# Varying a minibinder against the glycine cleavage system H protein

The binder covered a surface of the glycine cleavage system H protein built mainly from strands and loops, where a hydrophobic patch lay among acidic side chains. All structures and binding effects described here were computed, not measured.

Target sequence: MTTYYSEEHEWVTVEGDIATVGITQHAADQLGEIVFVEQKEAGDDFEKGDEIGVIESVKAASEIYAPLDGEVVEANESLADTPGALNESPEGDAWIYKIKLADKGQLEELMDLDGYKALIG

Starting minibinder, 91 residues: SSLAGLSPGEREEELARRERRRRRARRAPKIRSLFDQLRAFLAQREALGLEQDEQKATVTLTSGGETLVALFSRSEFIALVQARLKEVLAQ

Predicted complex (target, then binder):
């Protein structure tokens, strides 16, 4: 399973046509204590770059952007009750969305781990 | 409008998407207000030198046309804001 990364600090893993999306540990650390997640509902279509959610921390709001064209097929409902899971396991249990990809060729526009490490310095 | 040329099923789905967008737009200023107030409380704590979560300070929270004034620890006030956010999302 290959992990891709966006410039907006999102990770993406893909199985078939379904991508699981979350924020990186780096992004969670920069945000500080996360207290709220607002998510789009299943069935919403979007294009790469569309705002599909918002994370609010004690310090700031951060938009979640669609890393690829697609449709939300599942939102992680546990984040409504336990938004702090994004601080503890952002790249594991605290995944944010599962999306159905419209065009898997768009994965070429994302970076691998080495590219992401270079981005965050 | 963008409804022209859509099948009945496509039209129903587009209307649902528009309603979801309207709900989000109504909620956004309420959510922002709650977070502005949370961050103001946290800034007040810092200005008073309250470094430990358990230390309480007077909070003023305005939501839904009502105002609450009470003593809260940091974690208690965050929990209150989270409860009010759930109420906003239920509207």
């Amino acid at each position: 399973m290959t992990t891709y990364y966006s410039e907006e600090h999102e990770w993406v893993t893909v199985e078939g046509d379904i991508a699981t999306v979350g924020i990186t540990q780096h992004a969670a650390d920069q945000l500080g204590e996360i207290v709220f997640v607002e998510q789009k509902e299943a069935g919403d279509d979007f294009e790469k770059g569309d705002e599909i959610g918002v994370i609010e921390s004690v310090k700031a709001a951060s938009e979640i952007y669609a890393p690829l064209d697609g449709e939300v097929v599942e939102a992680n409902e546990s984040l409504a009750d336990t938004p702090g899971a994004l601080n503890e396991s952002p790249e594991g249990d605290a995944w944010i969305y599962k999306i159905k990809l419209a065009d898997k060729g768009q994965l070429e526009e994302l970076m691998d781990l080495d590219g992401y490490k270079a981005l965050i310095g | 409008s963008s409804l022209a040329g859509l099948s009945p099923g496509e039209r129903e789905e587009e209307l649902a998407r528009r309603e979801r967008r309207r709900r989000r737009a109504r909620r956004a200023p309420k959510i922002r207000s709650l977070f502005d107030q949370l961050r103001a409380f946290l800034a007040q704590r810092e200005a008073l030198g309250l470094e430990q979560d358990e230390q309480k300070a007077t909070v003023t929270l305005t939501s839904g046309g009502e105002t609450l004034v009470a003593l809260f620890s940091r974690s208690e006030f965050i929990a209150l804001v989270q409860a009010r956010l759930k109420e906003v999302l239920a509207q």

The binder's first helix ran from target E41 and D44, past the V35/F36 patch, to the target loop around V58. Its second helix also lay against the patch. Each design below carried mutations in the binder and was compared with the reference, the best design up to that point.

## The two helices and a strand away from the interface

I78→W/L85→Y was predicted to be strongly deleterious. I78 had rested against target V35 and L85 against target F36, but the variant could not be placed reliably. The larger rings may have crowded the patch, although neither mutation was tested alone.

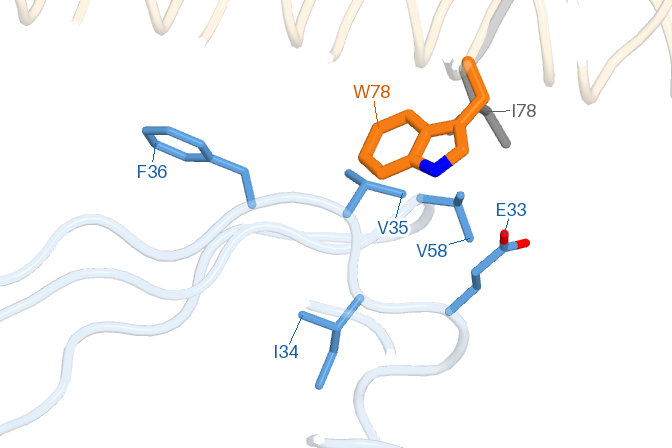
I78→W, overlaid on the earlier pose near target V35 and F36, with the old side chain gray, the new one orange and target residues blue. These views use one predicted model apiece and draw its polar contacts as dashes; only those that persist from model to model count as bonds in the text.

R23→P lowered predicted affinity. A salt bridge to target E41 gave way to contact with target E51, and the binder shifted, separating its I31 from target F36. Proline lacks a backbone NH, so helix distortion may have added to the cost of losing the charge.

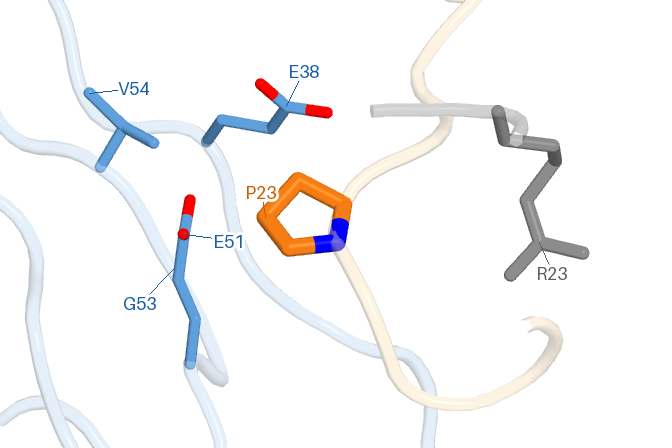
R23→P near target E38, E51 and V54, with the old binder laid onto the new pose.

With V59→G, predicted affinity was much higher, and this design became the reference. Neither residue at this strand position made steady contact with the target. Binder R17 gained packing against target D44 and D45, which suggests an indirect effect, but the contacts did not explain so large a gain.

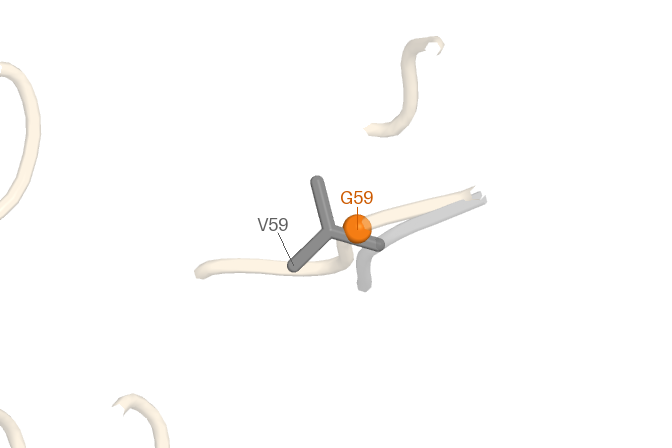
V59→G, with no target residue near enough to draw.

## The arginines and the hydrophobic patch

R39→V/R74→E gave much lower predicted affinity. R39 had formed a salt bridge with target E56 and hydrogen bonds to the backbone of target S57 and A60, while R74 had paired with target E33. No dependable binding geometry emerged for the variant. Valine cannot make those polar contacts, and glutamate could repel target E33, so either mutation might have been responsible.

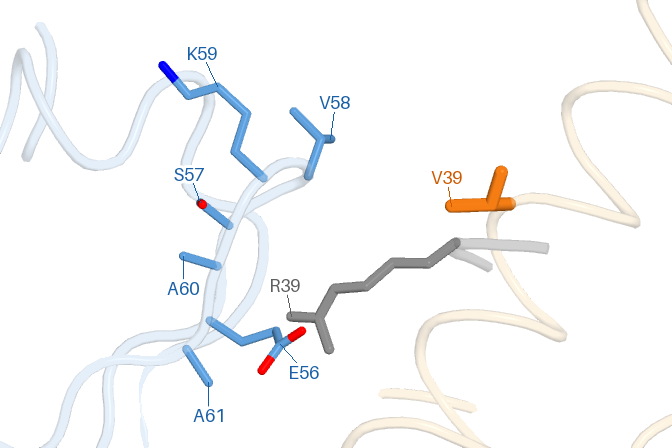
R39→V beside target E56, S57, K59 and A60.

R17→L/L38→Q was predicted to be highly deleterious. R17 had made a salt bridge to target D45 and a hydrogen bond to the backbone of target G43; leucine only grazed that region. Position 38 brushed target V35 before and after. The binder also shifted, pulling R23 from target E41 and I78 from target V35. Loss of the arginine's polar contacts was a plausible cause, but it was not isolated.

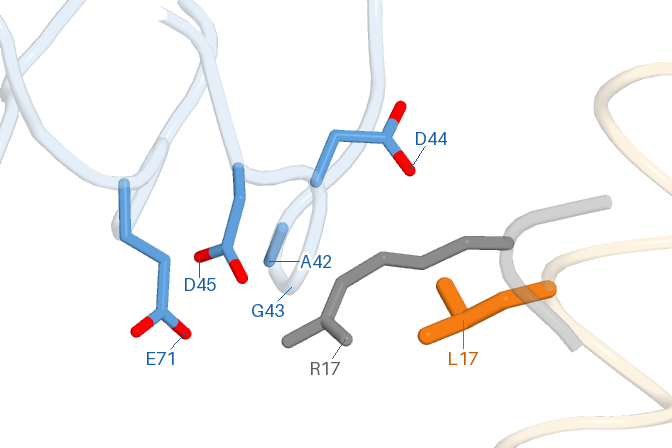
R17→L beside target G43, D44 and D45.

Predicted affinity fell sharply with R20→H. Arginine had lain against target E41 and formed a salt bridge with target D44, whereas the shorter, mostly uncharged histidine held no lasting contact. Nearby binder R17 also lost its hydrogen bond to target G43 and its packing against target D44 and D45.

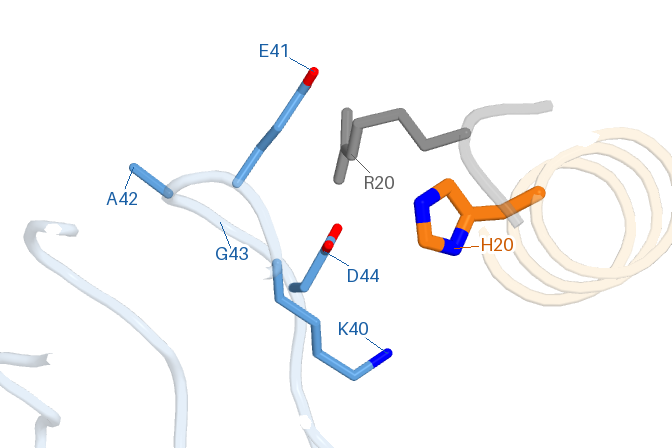
R20→H near target E41, G43 and D44.

For L89→Y, predicted affinity was far lower. Both side chains contacted target F36, and binder R20 gained contacts with target G43, but binder E13 came close to the like-charged target E71. That repulsion or an awkward fit of the ring may have contributed; the contacts gave no clear answer.

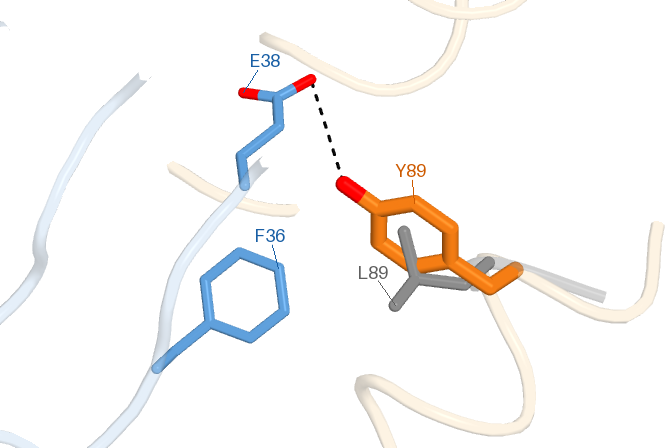
L89→Y beside target F36 and E38.

R20→Q was predicted to be strongly deleterious. Glutamine made a hydrogen bond to target D44 in place of the salt bridge, and binder R17 lost the same contacts as with histidine. A neutral hydrogen bond donor was apparently not enough.

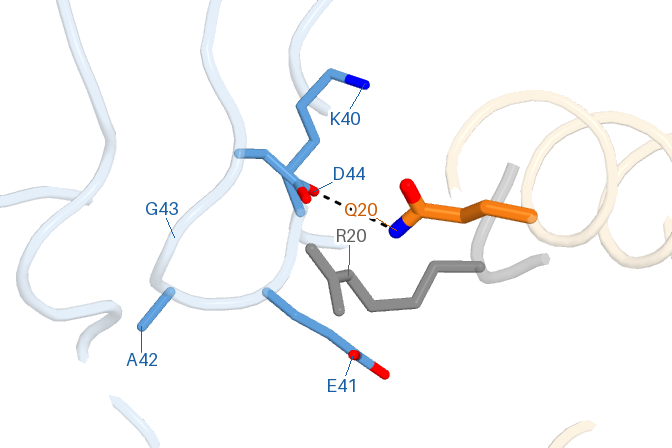
R20→Q near target E41, G43 and D44.

R20→M also left predicted affinity much lower. Methionine preserved packing against target E41 but not the salt bridge to target D44, and binder R17 again loosened. Together, the three replacements suggested that position 20 needed both reach and positive charge, partly to keep R17 seated.

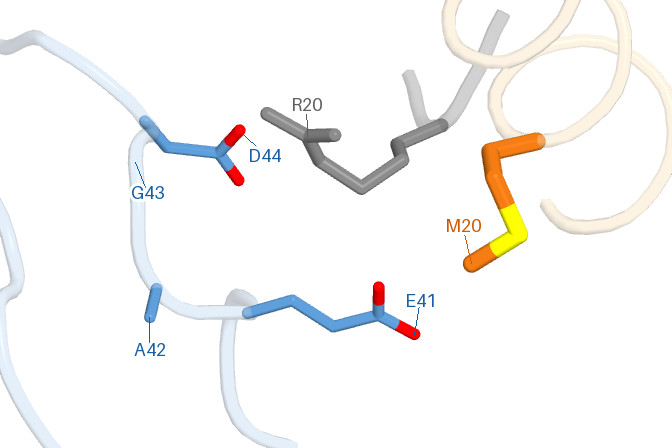
R20→M near target E41 and D44.

## The second strand and the residues around target F36

E66→R was predicted to be neutral and was not carried forward. Neither side chain on this strand engaged the target steadily, which probably explains why even a charge reversal mattered little.

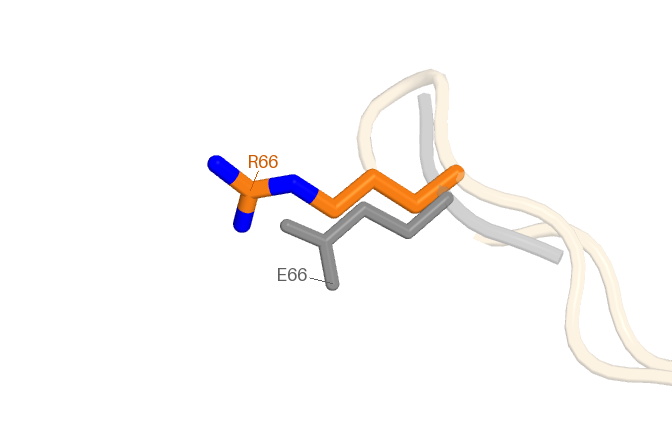
E66→R, with no target residue within drawing range.

L42→V/L89→M raised predicted affinity and became the new reference. The shorter valine lost steady contact with target V58 in this model, while methionine maintained contact with target F36. A flexible chain may have fitted that ring better than leucine or tyrosine, but the gain could not be assigned to either mutation.

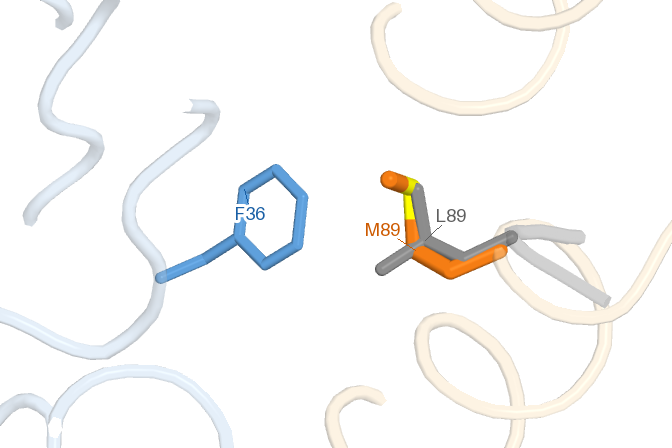
L89→M beside target F36.

L85→A was predicted to be beneficial and joined the reference. Alanine still touched target F36. Binder R32 gained a salt bridge to target E56 and packing against target A61, and target E41 exchanged its salt bridge with binder R23 for one with R20. The smaller side chain may have let the helices settle more favorably.

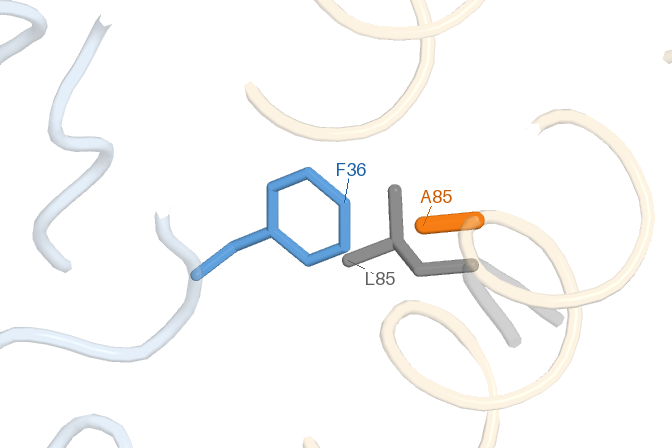
L85→A beside target F36.

## Along the helices, facing toward and away from the target

A16→E/D36→A left predicted affinity about the same, so the reference stood. Neither position had a stable target partner before or after. Binder R32 lost its packing against target A61 at no evident cost.

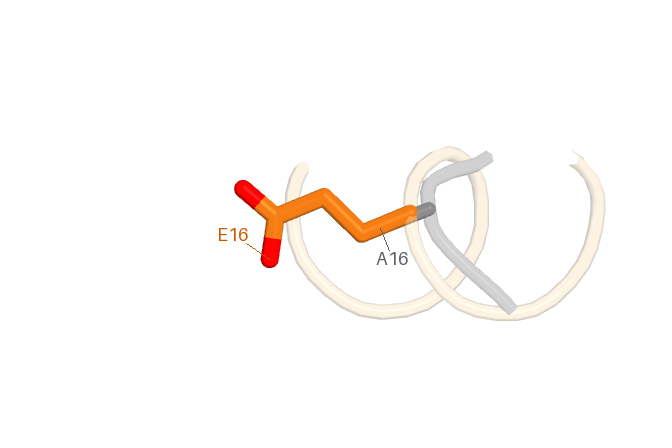
A16→E, with no target residue close enough to show.

With A85→F, predicted affinity dropped steeply. Phenylalanine still contacted target F36, but binder R32 lost contacts with target A61 and E63, and binder K86 lost its salt bridge to target D81. Bulk here may have propped the interface apart, consistent with alanine outranking leucine and with the earlier design containing Y85.

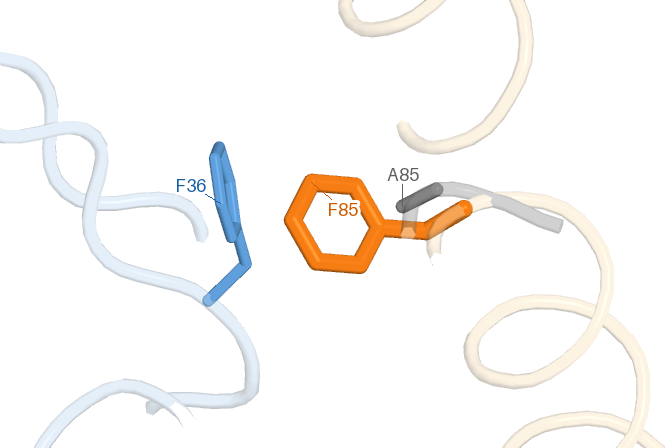
A85→F beside target F36.

The prediction for A25→E/L48→R was neutral, and neither mutation was kept. Both positions stayed out of regular contact with the target, so the new charges presumably had little to interact with across the interface.

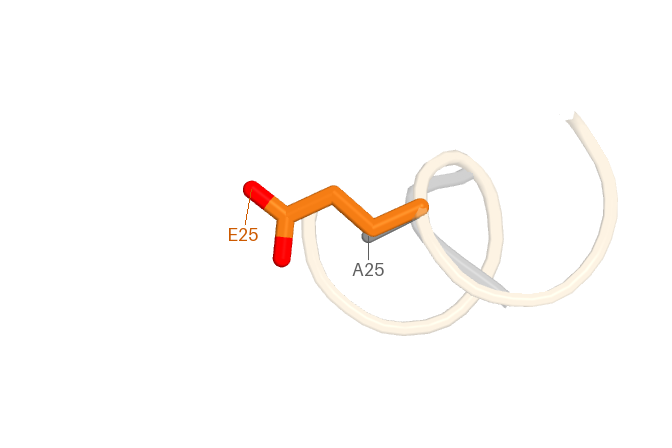
A25→E, with no target residue near enough to appear.

R24→A made little difference to predicted affinity and was not adopted. Arginine had paired with target D44 but also sat near the positive target K40; alanine merely skimmed target E38. Binder R20 also lost its salt bridge to target E41. Relief of repulsion may have offset the lost attraction.

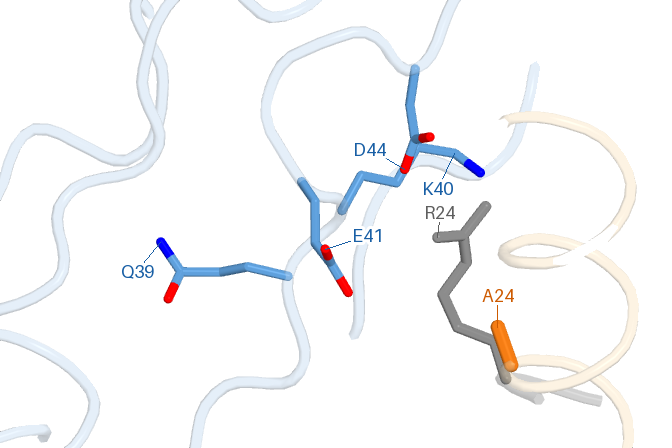
R24→A near target K40, E41 and D44.

R32→P/Q82→N was predicted to be severely deleterious. R32 had formed salt bridges with target E56 and E63, and Q82 a hydrogen bond to the backbone of target V35. The variant's placement was too uncertain to assign contacts. Proline could have disrupted the helix and asparagine could have fallen short of the target backbone, but their effects were not separated.

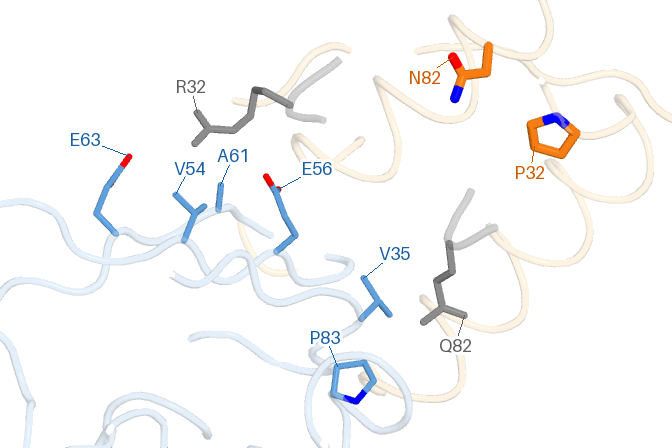
R32→P/Q82→N, overlaid on the earlier pose near target V35, E56 and E63.

K86→R was predicted to be neutral, and lysine was retained. The salt bridge to target D81 became a glancing contact with target A80 and D81, suggesting that this pairing contributed little by itself.

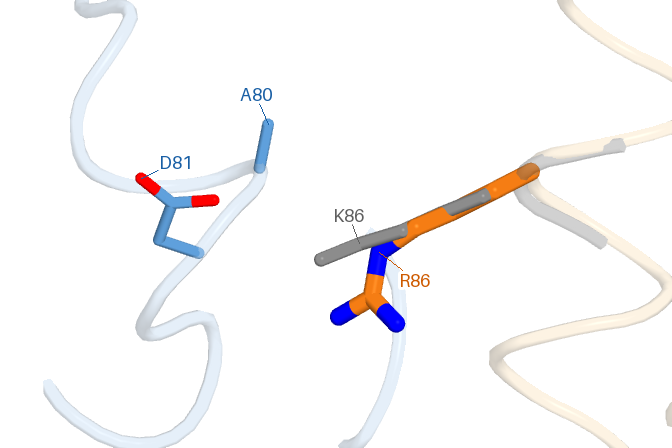
K86→R beside target A80 and D81.

## The whole interface

The best design carried L42→V/V59→G/L85→A/L89→M. Its predicted affinity was much higher than that of the start, and its interface was modelled with confidence. In this model, binder V42 did contact target V58.

Final sequence: SSLAGLSPGEREEELARRERRRRRARRAPKIRSLFDQLRAFVAQREALGLEQDEQKATGTLTSGGETLVALFSRSEFIALVQARAKEVMAQ

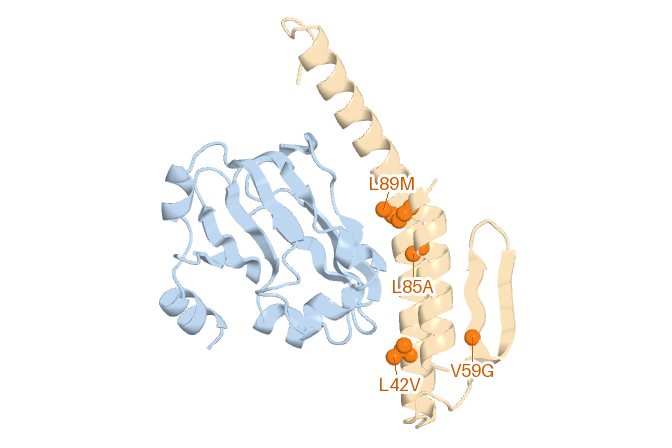
The final complex, with the target pale blue, the binder pale orange and side chains differing from the start as orange spheres.

The predictions favored arginines facing the target's acidic residues. The evidence was clearest for binder R20, opposite target E41 and D44. Support for binder R17, R32, R39 and R74, and for the backbone hydrogen bond from Q82, came from their contacts and from paired mutations.

Over target V35 and F36, the favored design kept a hydrophobic cover of binder I31, F35 and I78, with a small residue at 85 and a flexible, nonaromatic one at 89. Away from the interface, glycine was preferred to valine at binder position 59. The predictions argued against aromatic side chains at 85 and 89, proline within the first helix, and uncharged replacements for R20.